Tuning a minibinder against a HIT family protein

The target, a HIT family protein: MAASQFFIAETEKWLVNHRANSALPGYLIIASKTSANDLFDLPDDTLREIGPLLALSQAVLKQELGAPRVYIGRYGHVSGLAFHFHVIPIYDWVETLFWQDVRYRALGQFAEGEGETETDGAELTLFVWREFCERLQPPPIEGPTVPEAIELLRQTMHLSLQAI

The starting design, a 67-residue minibinder: MTKRERKKKAKREALEEFIDFLENDPINQPKGDDDEEPTGNGAADVRERKALVQFIIDRTKRKIAAL

Here is the predicted structure of the unmutated complex.
Amino acid sequence: MAASQFFIAETEKWLVNHRANSALPGYLIIASKTSANDLFDLPDDTLREIGPLLALSQAVLKQELGAPRVYIGRYGHVSGLAFHFHVIPIYDWVETLFWQDVRYRALGQFAEGEGETETDGAELTLFVWREFCERLQPPPIEGPTVPEAIELLRQTMHLSLQAI
Amino acid sequence: MTKRERKKKAKREALEEFIDFLENDPINQPKGDDDEEPTGNGAADVRERKALVQFIIDRTKRKIAAL
């Protein structure tokens, strides 16, 4: 009956939650309501919903939470879990922490004209996972807290999904 | 060695250090991997992290080879 504390929005075929173990505000998991594991196995009506939903999710993160970049990723999976996307707001303050981290400094150390700064975001995604999803004491957050971000996103996405 | 060669050597060494970090940092190992077979969301998290780490290692090795 009661929605999860992480619930943000849903469509007929998809569920949008804040990632439960993320201290990074606005980190979303968008999961199919079907049991299928692979994208090509999703029903056509499920597939038709995901493009607009991903676009809306990106827009809301950029507009309401000030994320200048949003990473959308599908990674390895475990049989038995619903197909899902990670939708990760990449705030400027997060990227600042990344480039200042001595463990990642090699990625930017020789960046001038070499393509070292043209990562596809895999390393920054790993940084987010390690620092905000897996550590017991994550870095301090700038801006809204996780609960504040959830409430803002609930309100914004509800209105946008009703207008469809 | 030339200036260019010294720069390439320094870059290679820094990227090798990054690979060493990825391969050996304990946080890149599943926490409580003695906690039996991962299931549910925890299993997905472990597998996703391992896949991403390996992708990054492989790509970094290709960058080194292209120097």
């Amino acid at each position: 009956m009661a929605a999860s504390q992480f619930f943000i929005a849903e469509t007929e075929k998809w569920l949008v939650n804040h990632r439960a173990n993320s201290a990074l505000p606005g980190y979303l998991i968008i999961a199919s309501k079907t049991s299928a594991n692979d994208l090509f196995d999703l029903p056509d009506d499920t597939l038709r919903e995901i493009g607009p939903l991903l676009a809306l999710s990106q827009a809301v993160l950029k507009q309401e939470l000030g994320a200048p970049r949003v990473y959308i990723g599908r990674y390895g999976h475990v049989s038995g879990l619903a197909f899902h996307f990670h939708v990760i707001p990449i705030y400027d303050w997060v990227e600042t922490l990344f480039w200042q981290d001595v463990r990642y400094r090699a990625l930017g150390q020789f960046a001038e004209g070499e393509g070292e700064t043209e990562t596809d975001g895999a390393e920054l995604t790993l940084f987010v996972w390690r620092e905000f999803c897996e550590r017991l004491q994550p870095p301090p957050i700038e801006g809204p807290t996780v609960p504040e971000a959830i409430e803002l996103l609930r309100q914004t996405m509800h209105l946008s999904l009703q207008a469809i | 060695m030339t200036k260019r060669e010294r720069k390439k050597k320094a870059k290679r060494e820094a990227l090798e250090e990054f690979i060493d970090f990825l391969e050996n940092d304990p946080i890149n190992q599943p926490k409580g991997d003695d906690d039996e077979e991962p299931t549910g969301n925890g299993a997905a998290d472990v597998r996703e992290r391992k896949a991403l780490v390996q992708f990054i290692i492989d790509r970094t090795k290709r960058k080194i080879a292209a120097l």

The site combines a helical face of the target, including Tyr104, Phe110, Leu126, Trp129, Arg130 and Glu134, with strands carrying His84 and His86 and the loop around Arg19 and Asn21. The binder meets it with two helices and a connecting loop. Each candidate carries one or more substitutions in the binder and is compared with the parent sequence, the best design up to that point. All structures here, and all gains, losses and ties, come from computation rather than measurement.

1. What does changing leucine 15 to phenylalanine do? This residue of the binder's first helix has no steady contact with the target. Result: predicted binding is about the same. The ring reaches target Leu107, but the added hydrophobic contact seems to count for little, and the parent sequence stays.

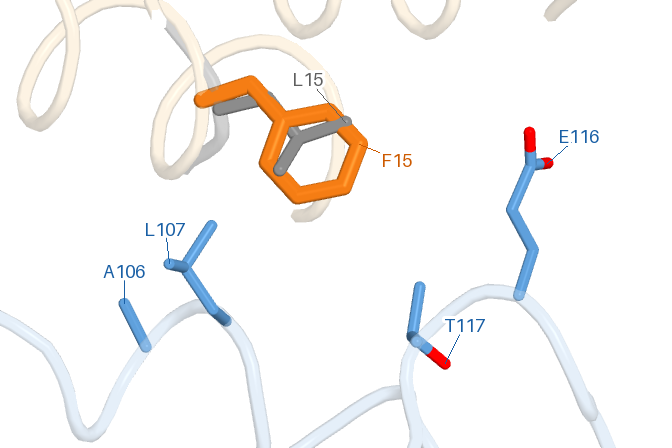
Leucine 15 to phenylalanine near target Ala106 and Leu107, with the old side chain gray, the new one orange and target residues blue. Only one of the repeated predictions is pictured each time, with dashes for its possible hydrogen bonds; a bond that most other predictions lack is treated as absent in the text.

2. How does aspartate 45 to phenylalanine fare? In the second helix, the aspartate forms a salt bridge with target Arg19 and a hydrogen bond with target Asn21. Result: a predicted gain. The ring lies against target Arg19, Ile29 and His86, while the binder's loop picks up contacts with target Asn17, Ala20 and Asn21. Covering this partly hydrophobic patch is probably worth more than the exposed charge pair. This candidate becomes the parent sequence.

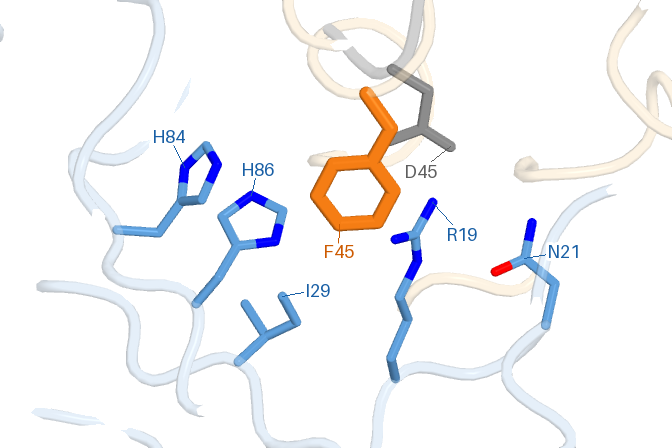
Aspartate 45 to phenylalanine, with target Arg19, Asn21, Ile29 and His86.

3. What about alanine 10 to isoleucine? The small first-helix side chain rests on target Phe110. Result: no appreciable change is predicted. Isoleucine keeps no steady contact with the target, which suggests that the alanine's contact is dispensable. The substitution is left behind.

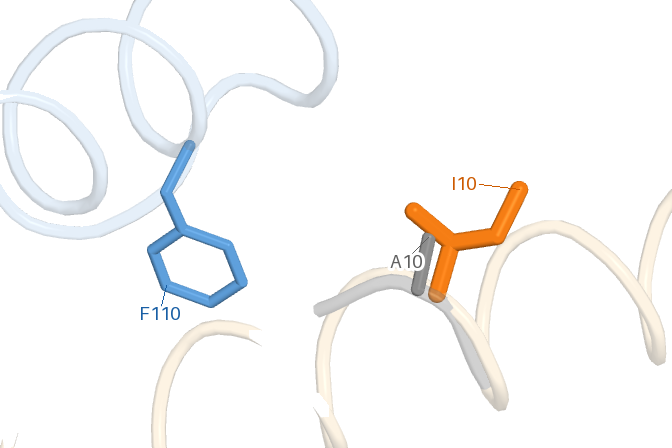
Alanine 10 to isoleucine, with target Phe110.

4. What happens with phenylalanine 18 to tryptophan plus asparagine 28 to tyrosine? The first-helix phenylalanine touches target Tyr104, Leu107 and Glu123, and the loop asparagine hydrogen-bonds to target Arg130. Result: the candidate is predicted to bind about as well as the parent sequence, which is kept. Tryptophan retains Tyr104 and Leu107, and tyrosine leans on Arg130 in place of the hydrogen bond. The larger rings appear to offer no net benefit together.

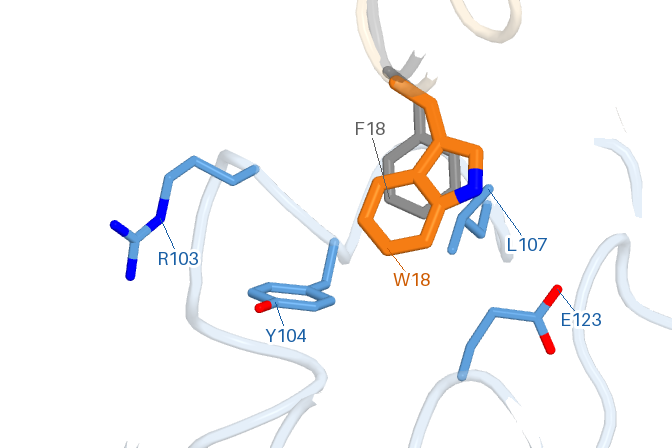
Phenylalanine 18 to tryptophan, with target Tyr104, Leu107 and Glu123.

5. What is the effect of valine 53 to glutamate? The valine, in the second helix, sits against target Leu126. Result: the substitution is expected to enhance affinity. Glutamate keeps that contact and adds a salt bridge to target Arg130, while binder Asp25 gains one to target Arg135. The likely advantage is a side chain whose carbons cover the leucine while its polar tip meets the arginine. Glu53 is carried forward.

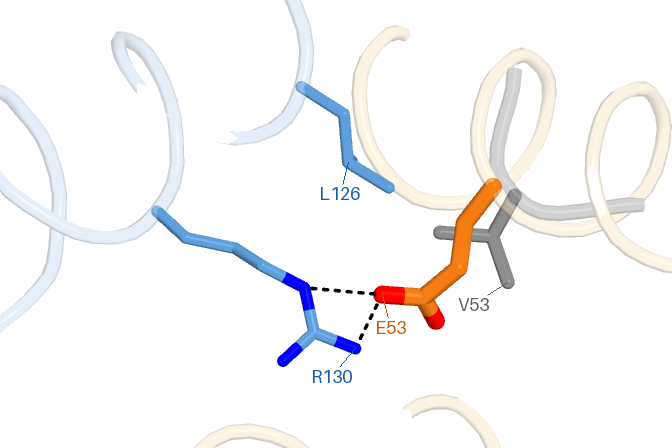
Valine 53 to glutamate, with target Leu126 and Arg130.

6. How does binding respond to phenylalanine 21 to glutamine? This first-helix ring lies along target Arg103 and Tyr104. Result: predicted affinity holds level. Glutamine still meets Arg103 but gives up Tyr104, so the aromatic contact does not seem essential. The parent sequence keeps its phenylalanine.

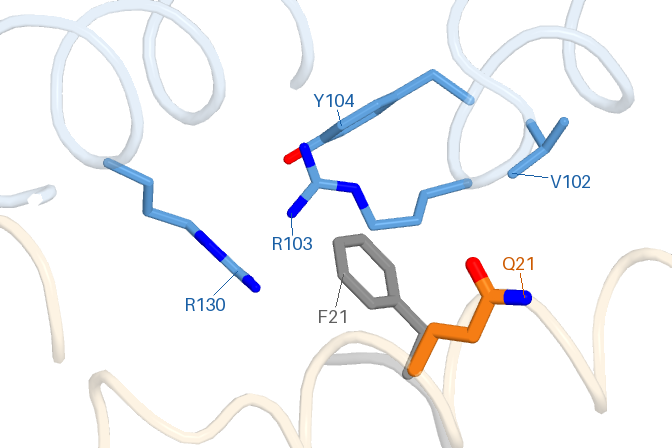
Phenylalanine 21 to glutamine, with target Arg103 and Tyr104.

7. What follows from arginine 49 to threonine? From the second helix, the arginine touches target Leu126 and Trp129 and forms a salt bridge with Glu134, though it also lies near the like charge of target Arg130. Result: a predicted tie, leaving the parent sequence in place. Threonine still touches Trp129 and hydrogen-bonds to Glu134. A neutral polar partner may be enough for that carboxylate, and removing the nearby repulsion could help compensate.

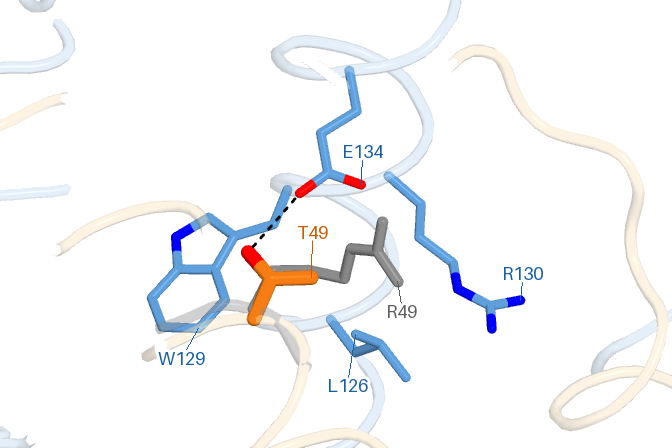
Arginine 49 to threonine, with target Trp129, Arg130 and Glu134.

8. What comes of lysine 11 to arginine with valine 46 to isoleucine? The first-helix lysine rests against target Phe110, and the second-helix valine only grazes target Glu134. Result: the pair is predicted to be neutral and is not kept. Arginine holds on to Phe110 and adds a salt bridge to target Glu118, while isoleucine remains a marginal contact. A charge pair at the rim may gain little because water competes for both partners.

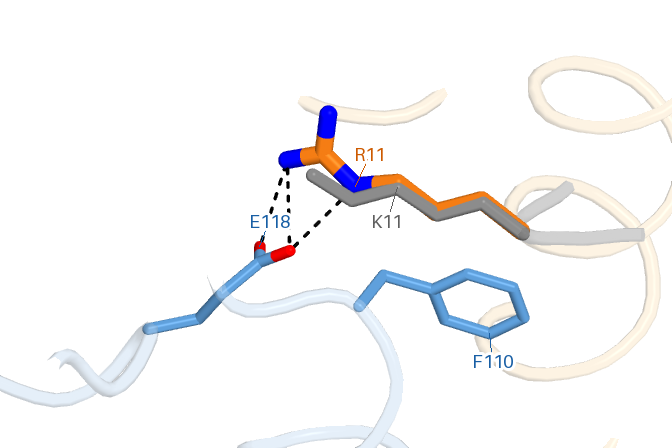
Lysine 11 to arginine, with target Phe110 and Glu118.

9. How do phenylalanine 21 to leucine and aspartate 25 to serine fare together? The ring contacts target Arg103 and Tyr104, and the loop aspartate forms salt bridges with target Arg103, Arg130 and Arg135. Result: this candidate is a poorer predicted binder and is dropped. Leucine touches only Arg103, and serine just brushes Arg103 and Arg130. Since glutamine at 21 loses Tyr104 without penalty, removing the acid from this arginine cluster is the likelier cause, though it is not tested alone.

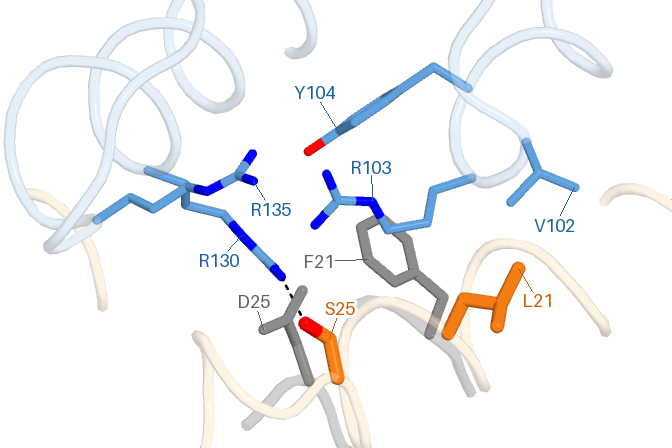
Phenylalanine 21 to leucine and aspartate 25 to serine, with target Arg103, Tyr104, Arg130 and Arg135.

10. What does glutamate 48 to arginine do? The second-helix glutamate hydrogen-bonds to target His84 and His86 and touches His77 and Trp129. Result: the substitution is predicted to impair binding. Arginine lies against target Tyr75 and Trp129 but bonds to neither His84 nor His86. Those histidines probably favor a hydrogen-bond acceptor, a role that a carboxylate fills and arginine's charged tip cannot. Glu48 stays.

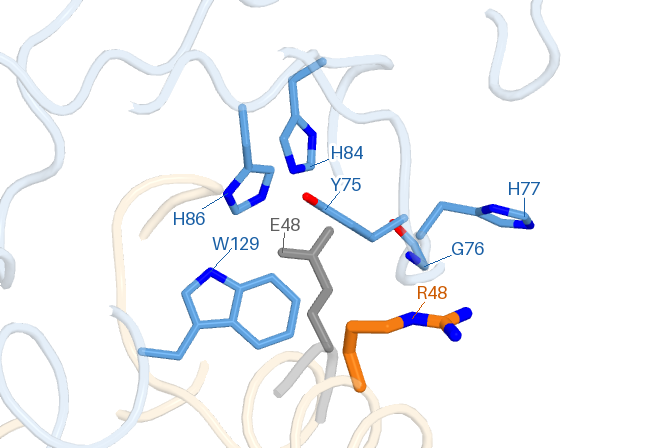
Glutamate 48 to arginine, with target Tyr75, His84, His86 and Trp129.

11. And leucine 52 to arginine? This second-helix leucine nestles among target Thr125, Leu126 and Trp129. Result: predicted binding is essentially unchanged, as is the parent sequence. Arginine keeps Leu126 and Trp129 and also reaches target Tyr75 and Ala122. Its long carbon stem can plausibly stand in for leucine on this largely nonpolar surface.

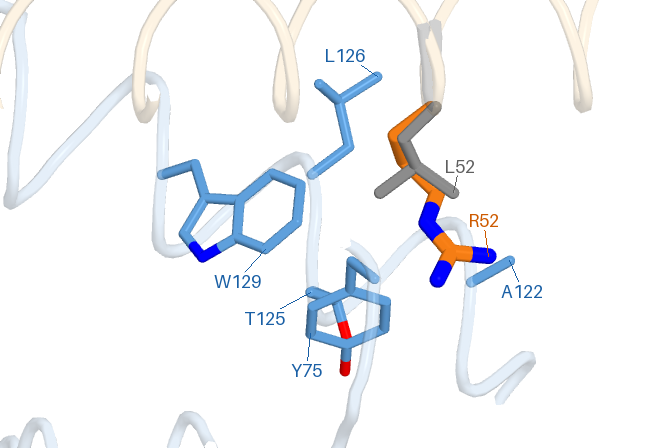
Leucine 52 to arginine, with target Tyr75, Ala122, Leu126 and Trp129.

12. What happens with phenylalanine 21 to methionine? The parent's ring again starts beside target Arg103 and Tyr104. Result: neither a gain nor a loss is predicted, and phenylalanine stays. Methionine preserves both contacts. Together with the glutamine candidate, this suggests that a flexible side chain of similar length can replace the ring.

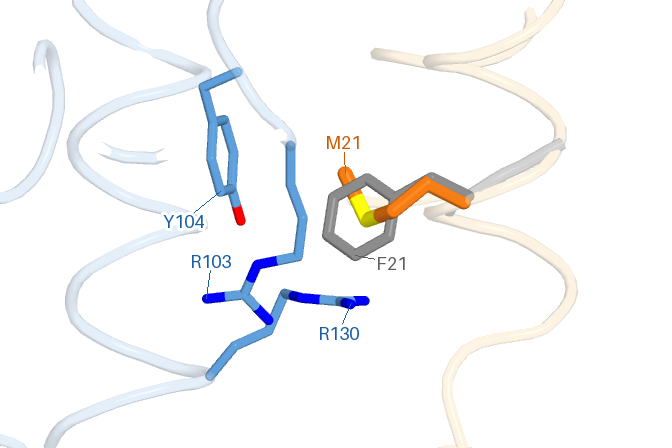
Phenylalanine 21 to methionine, with target Arg103 and Tyr104.

13. How does arginine 49 to isoleucine fare? The arginine spans target Leu126 and Trp129, sits near Arg130 and pairs with Glu134. Result: a large predicted loss, so Arg49 remains. Isoleucine touches only Trp129, and binder Leu22 and Asp25 also lose contacts. Threonine is likewise short and branched yet is tolerated, so the probable difference is its hydroxyl: isoleucine offers target Glu134 no polar partner.

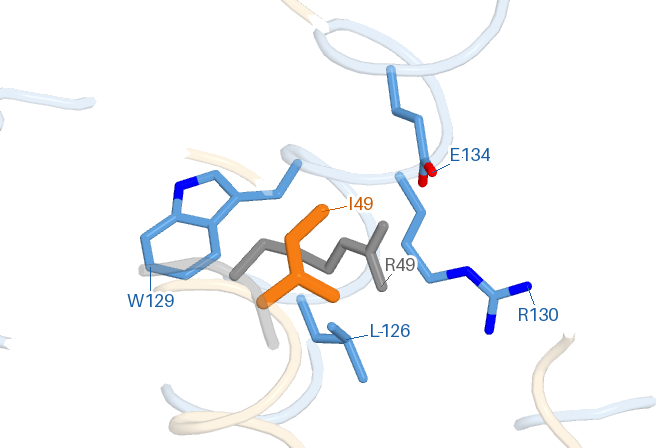
Arginine 49 to isoleucine, with target Trp129 and Glu134.

14. What is the effect of glutamate 53 to glutamine? The glutamate touches target Leu126 and forms a salt bridge with Arg130. Result: the candidate and the parent sequence have similar predicted affinity, and the parent is retained. Glutamine keeps Leu126 and hydrogen-bonds to Arg130. What matters here appears to be a well-placed polar group, with the charge itself optional.

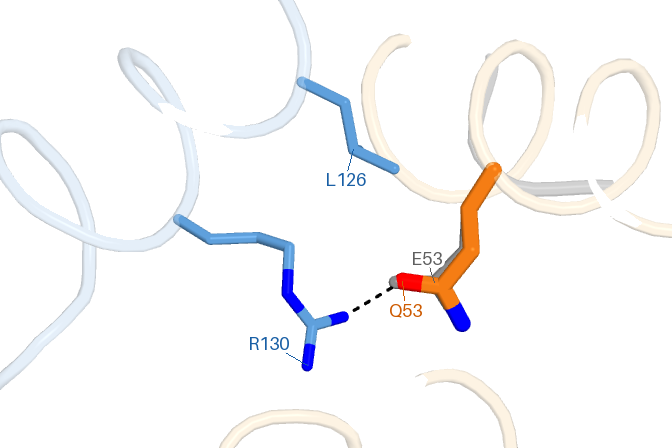
Glutamate 53 to glutamine, with target Leu126 and Arg130.

15. What comes of lysine 11 to methionine with proline 30 to tyrosine? The lysine lies on target Phe110, while the loop proline has no steady target contact. Result: this candidate is predicted to bind more tightly and becomes the parent sequence. Methionine keeps Phe110, and tyrosine hydrogen-bonds to target Asn21 and touches Glu134. Binder Glu37 also engages target Ala20. A better-anchored loop could explain the gain, as could an uncharged neighbor for Phe110, but neither substitution is tested alone.

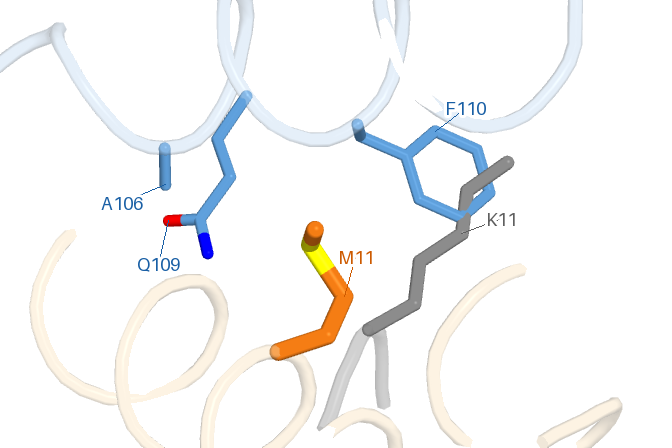
Lysine 11 to methionine, with target Ala106, Gln109 and Phe110.

16. What about threonine 39 to leucine? This loop residue makes only glancing contact with target Leu15, Asn17, Ala31 and Leu81. Result: predicted binding stays about level. Leucine likewise just skims target Leu15, Asn17 and Ala31, perhaps sitting too far out for its hydrophobic bulk to matter. It is not carried forward.

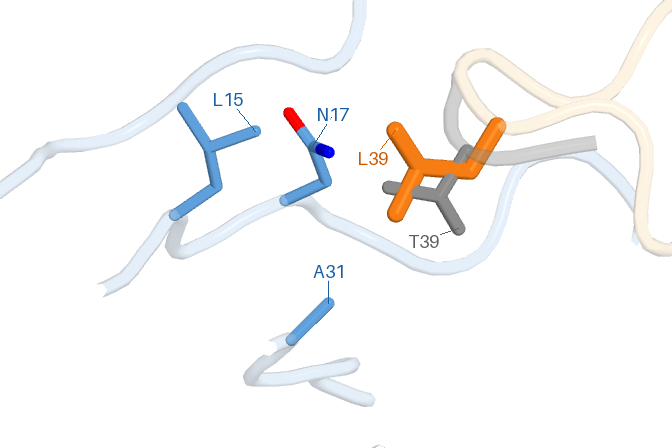
Threonine 39 to leucine, with target Leu15, Asn17 and Ala31.

17. What follows from glycine 32 to alanine plus isoleucine 56 to valine? The loop glycine has no steady target contact, and the second-helix isoleucine rests on target Ala122, Glu123 and Leu126. Result: little change in affinity is expected, and the parent sequence stands. Alanine comes only lightly against target Asn21, and valine keeps the isoleucine's partners. The shorter hydrophobic side chain seems sufficient, at least in this pairing.

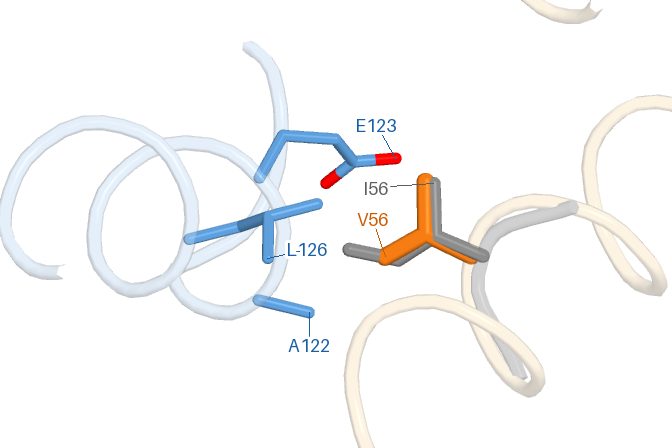
Isoleucine 56 to valine, with target Ala122, Glu123 and Leu126.

18. How does binding respond to glutamate 53 to tyrosine? The parent's glutamate contacts target Leu126 and pairs with Arg130. Result: the candidate is predicted to bind much more weakly and is discarded. Tyrosine retains Leu126 but makes no bond to Arg130, and binder Asp25 and Ile27 lose hold of target Arg135. Unlike glutamate or glutamine, the rigid ring probably cannot present a polar group to Arg130, and its bulk may disturb the neighboring loop.

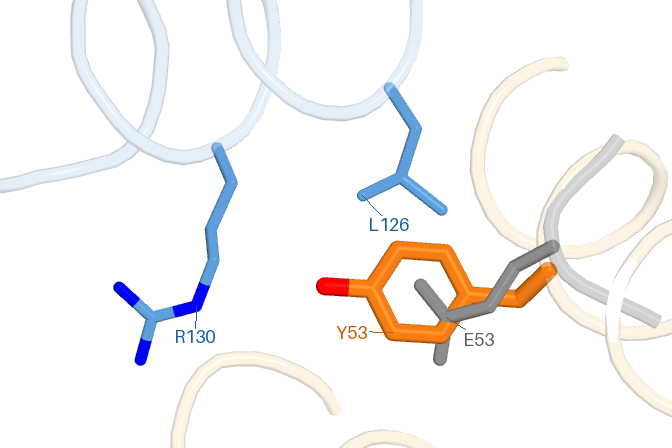
Glutamate 53 to tyrosine, with target Leu126 and Arg130.

19. What do valine 46 to asparagine and glutamate 48 to isoleucine do together? The valine grazes target Glu134, and the glutamate hydrogen-bonds to target His84 and His86 while touching Tyr75 and Trp129. Result: the pair is expected to reduce affinity and is not adopted. Asparagine remains a faint contact, while isoleucine meets target Tyr75, His77 and Trp129 but forms no hydrogen bonds. The substitutions are not separated, but the loss echoes arginine at 48 and points to the missing histidine bonds.

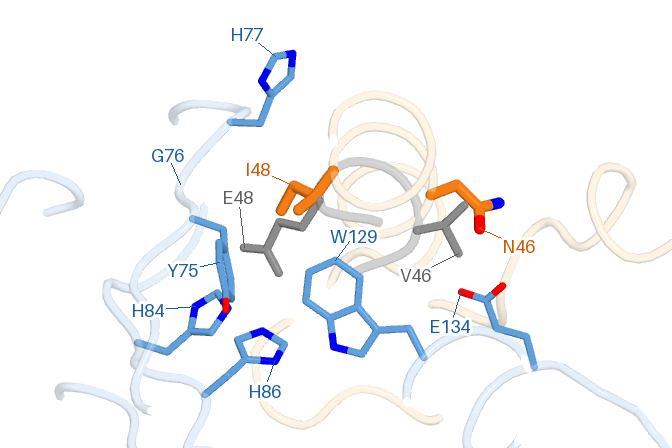
Valine 46 to asparagine and glutamate 48 to isoleucine, with target His84, His86, Trp129 and Glu134.

The best design overall is candidate 15, a far better predicted binder than the start, with a confidently modelled interface. It carries aspartate 45 to phenylalanine, valine 53 to glutamate, lysine 11 to methionine and proline 30 to tyrosine.

Its sequence: MTKRERKKKAMREALEEFIDFLENDPINQYKGDDDEEPTGNGAAFVRERKALEQFIIDRTKRKIAAL

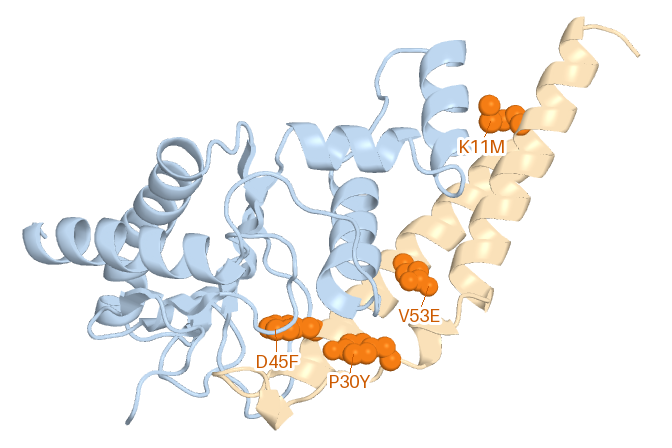
The final complex, with the target pale blue, the binder pale orange and the side chains that differ from the start as orange spheres.

So what does this target want? The predictions favor a second helix that combines nonpolar cover with well-placed polar groups. Binder position 45 does better with phenylalanine than aspartate against target Arg19, Ile29 and His86. Position 48 favors glutamate for target His84 and His86. Position 49 needs a hydrogen-bond donor, arginine or threonine, for target Glu134, and position 53 favors glutamate or glutamine to span target Leu126 and Arg130. Positions 52 and 56 cover the surface around target Leu126 and allow some variety in side chains with nonpolar carbon to offer.

In the loop, the predictions support keeping Asp25 beside the target's arginines, and they favor Tyr30 together with Met11 in the first helix. That helix is otherwise fairly forgiving at the positions tried, and extra bulk there brings no predicted gain. The substitutions to avoid are those that strip away the main polar contacts: isoleucine at 49 and tyrosine at 53 above all, then arginine at 48, and probably isoleucine at 48 and serine at 25.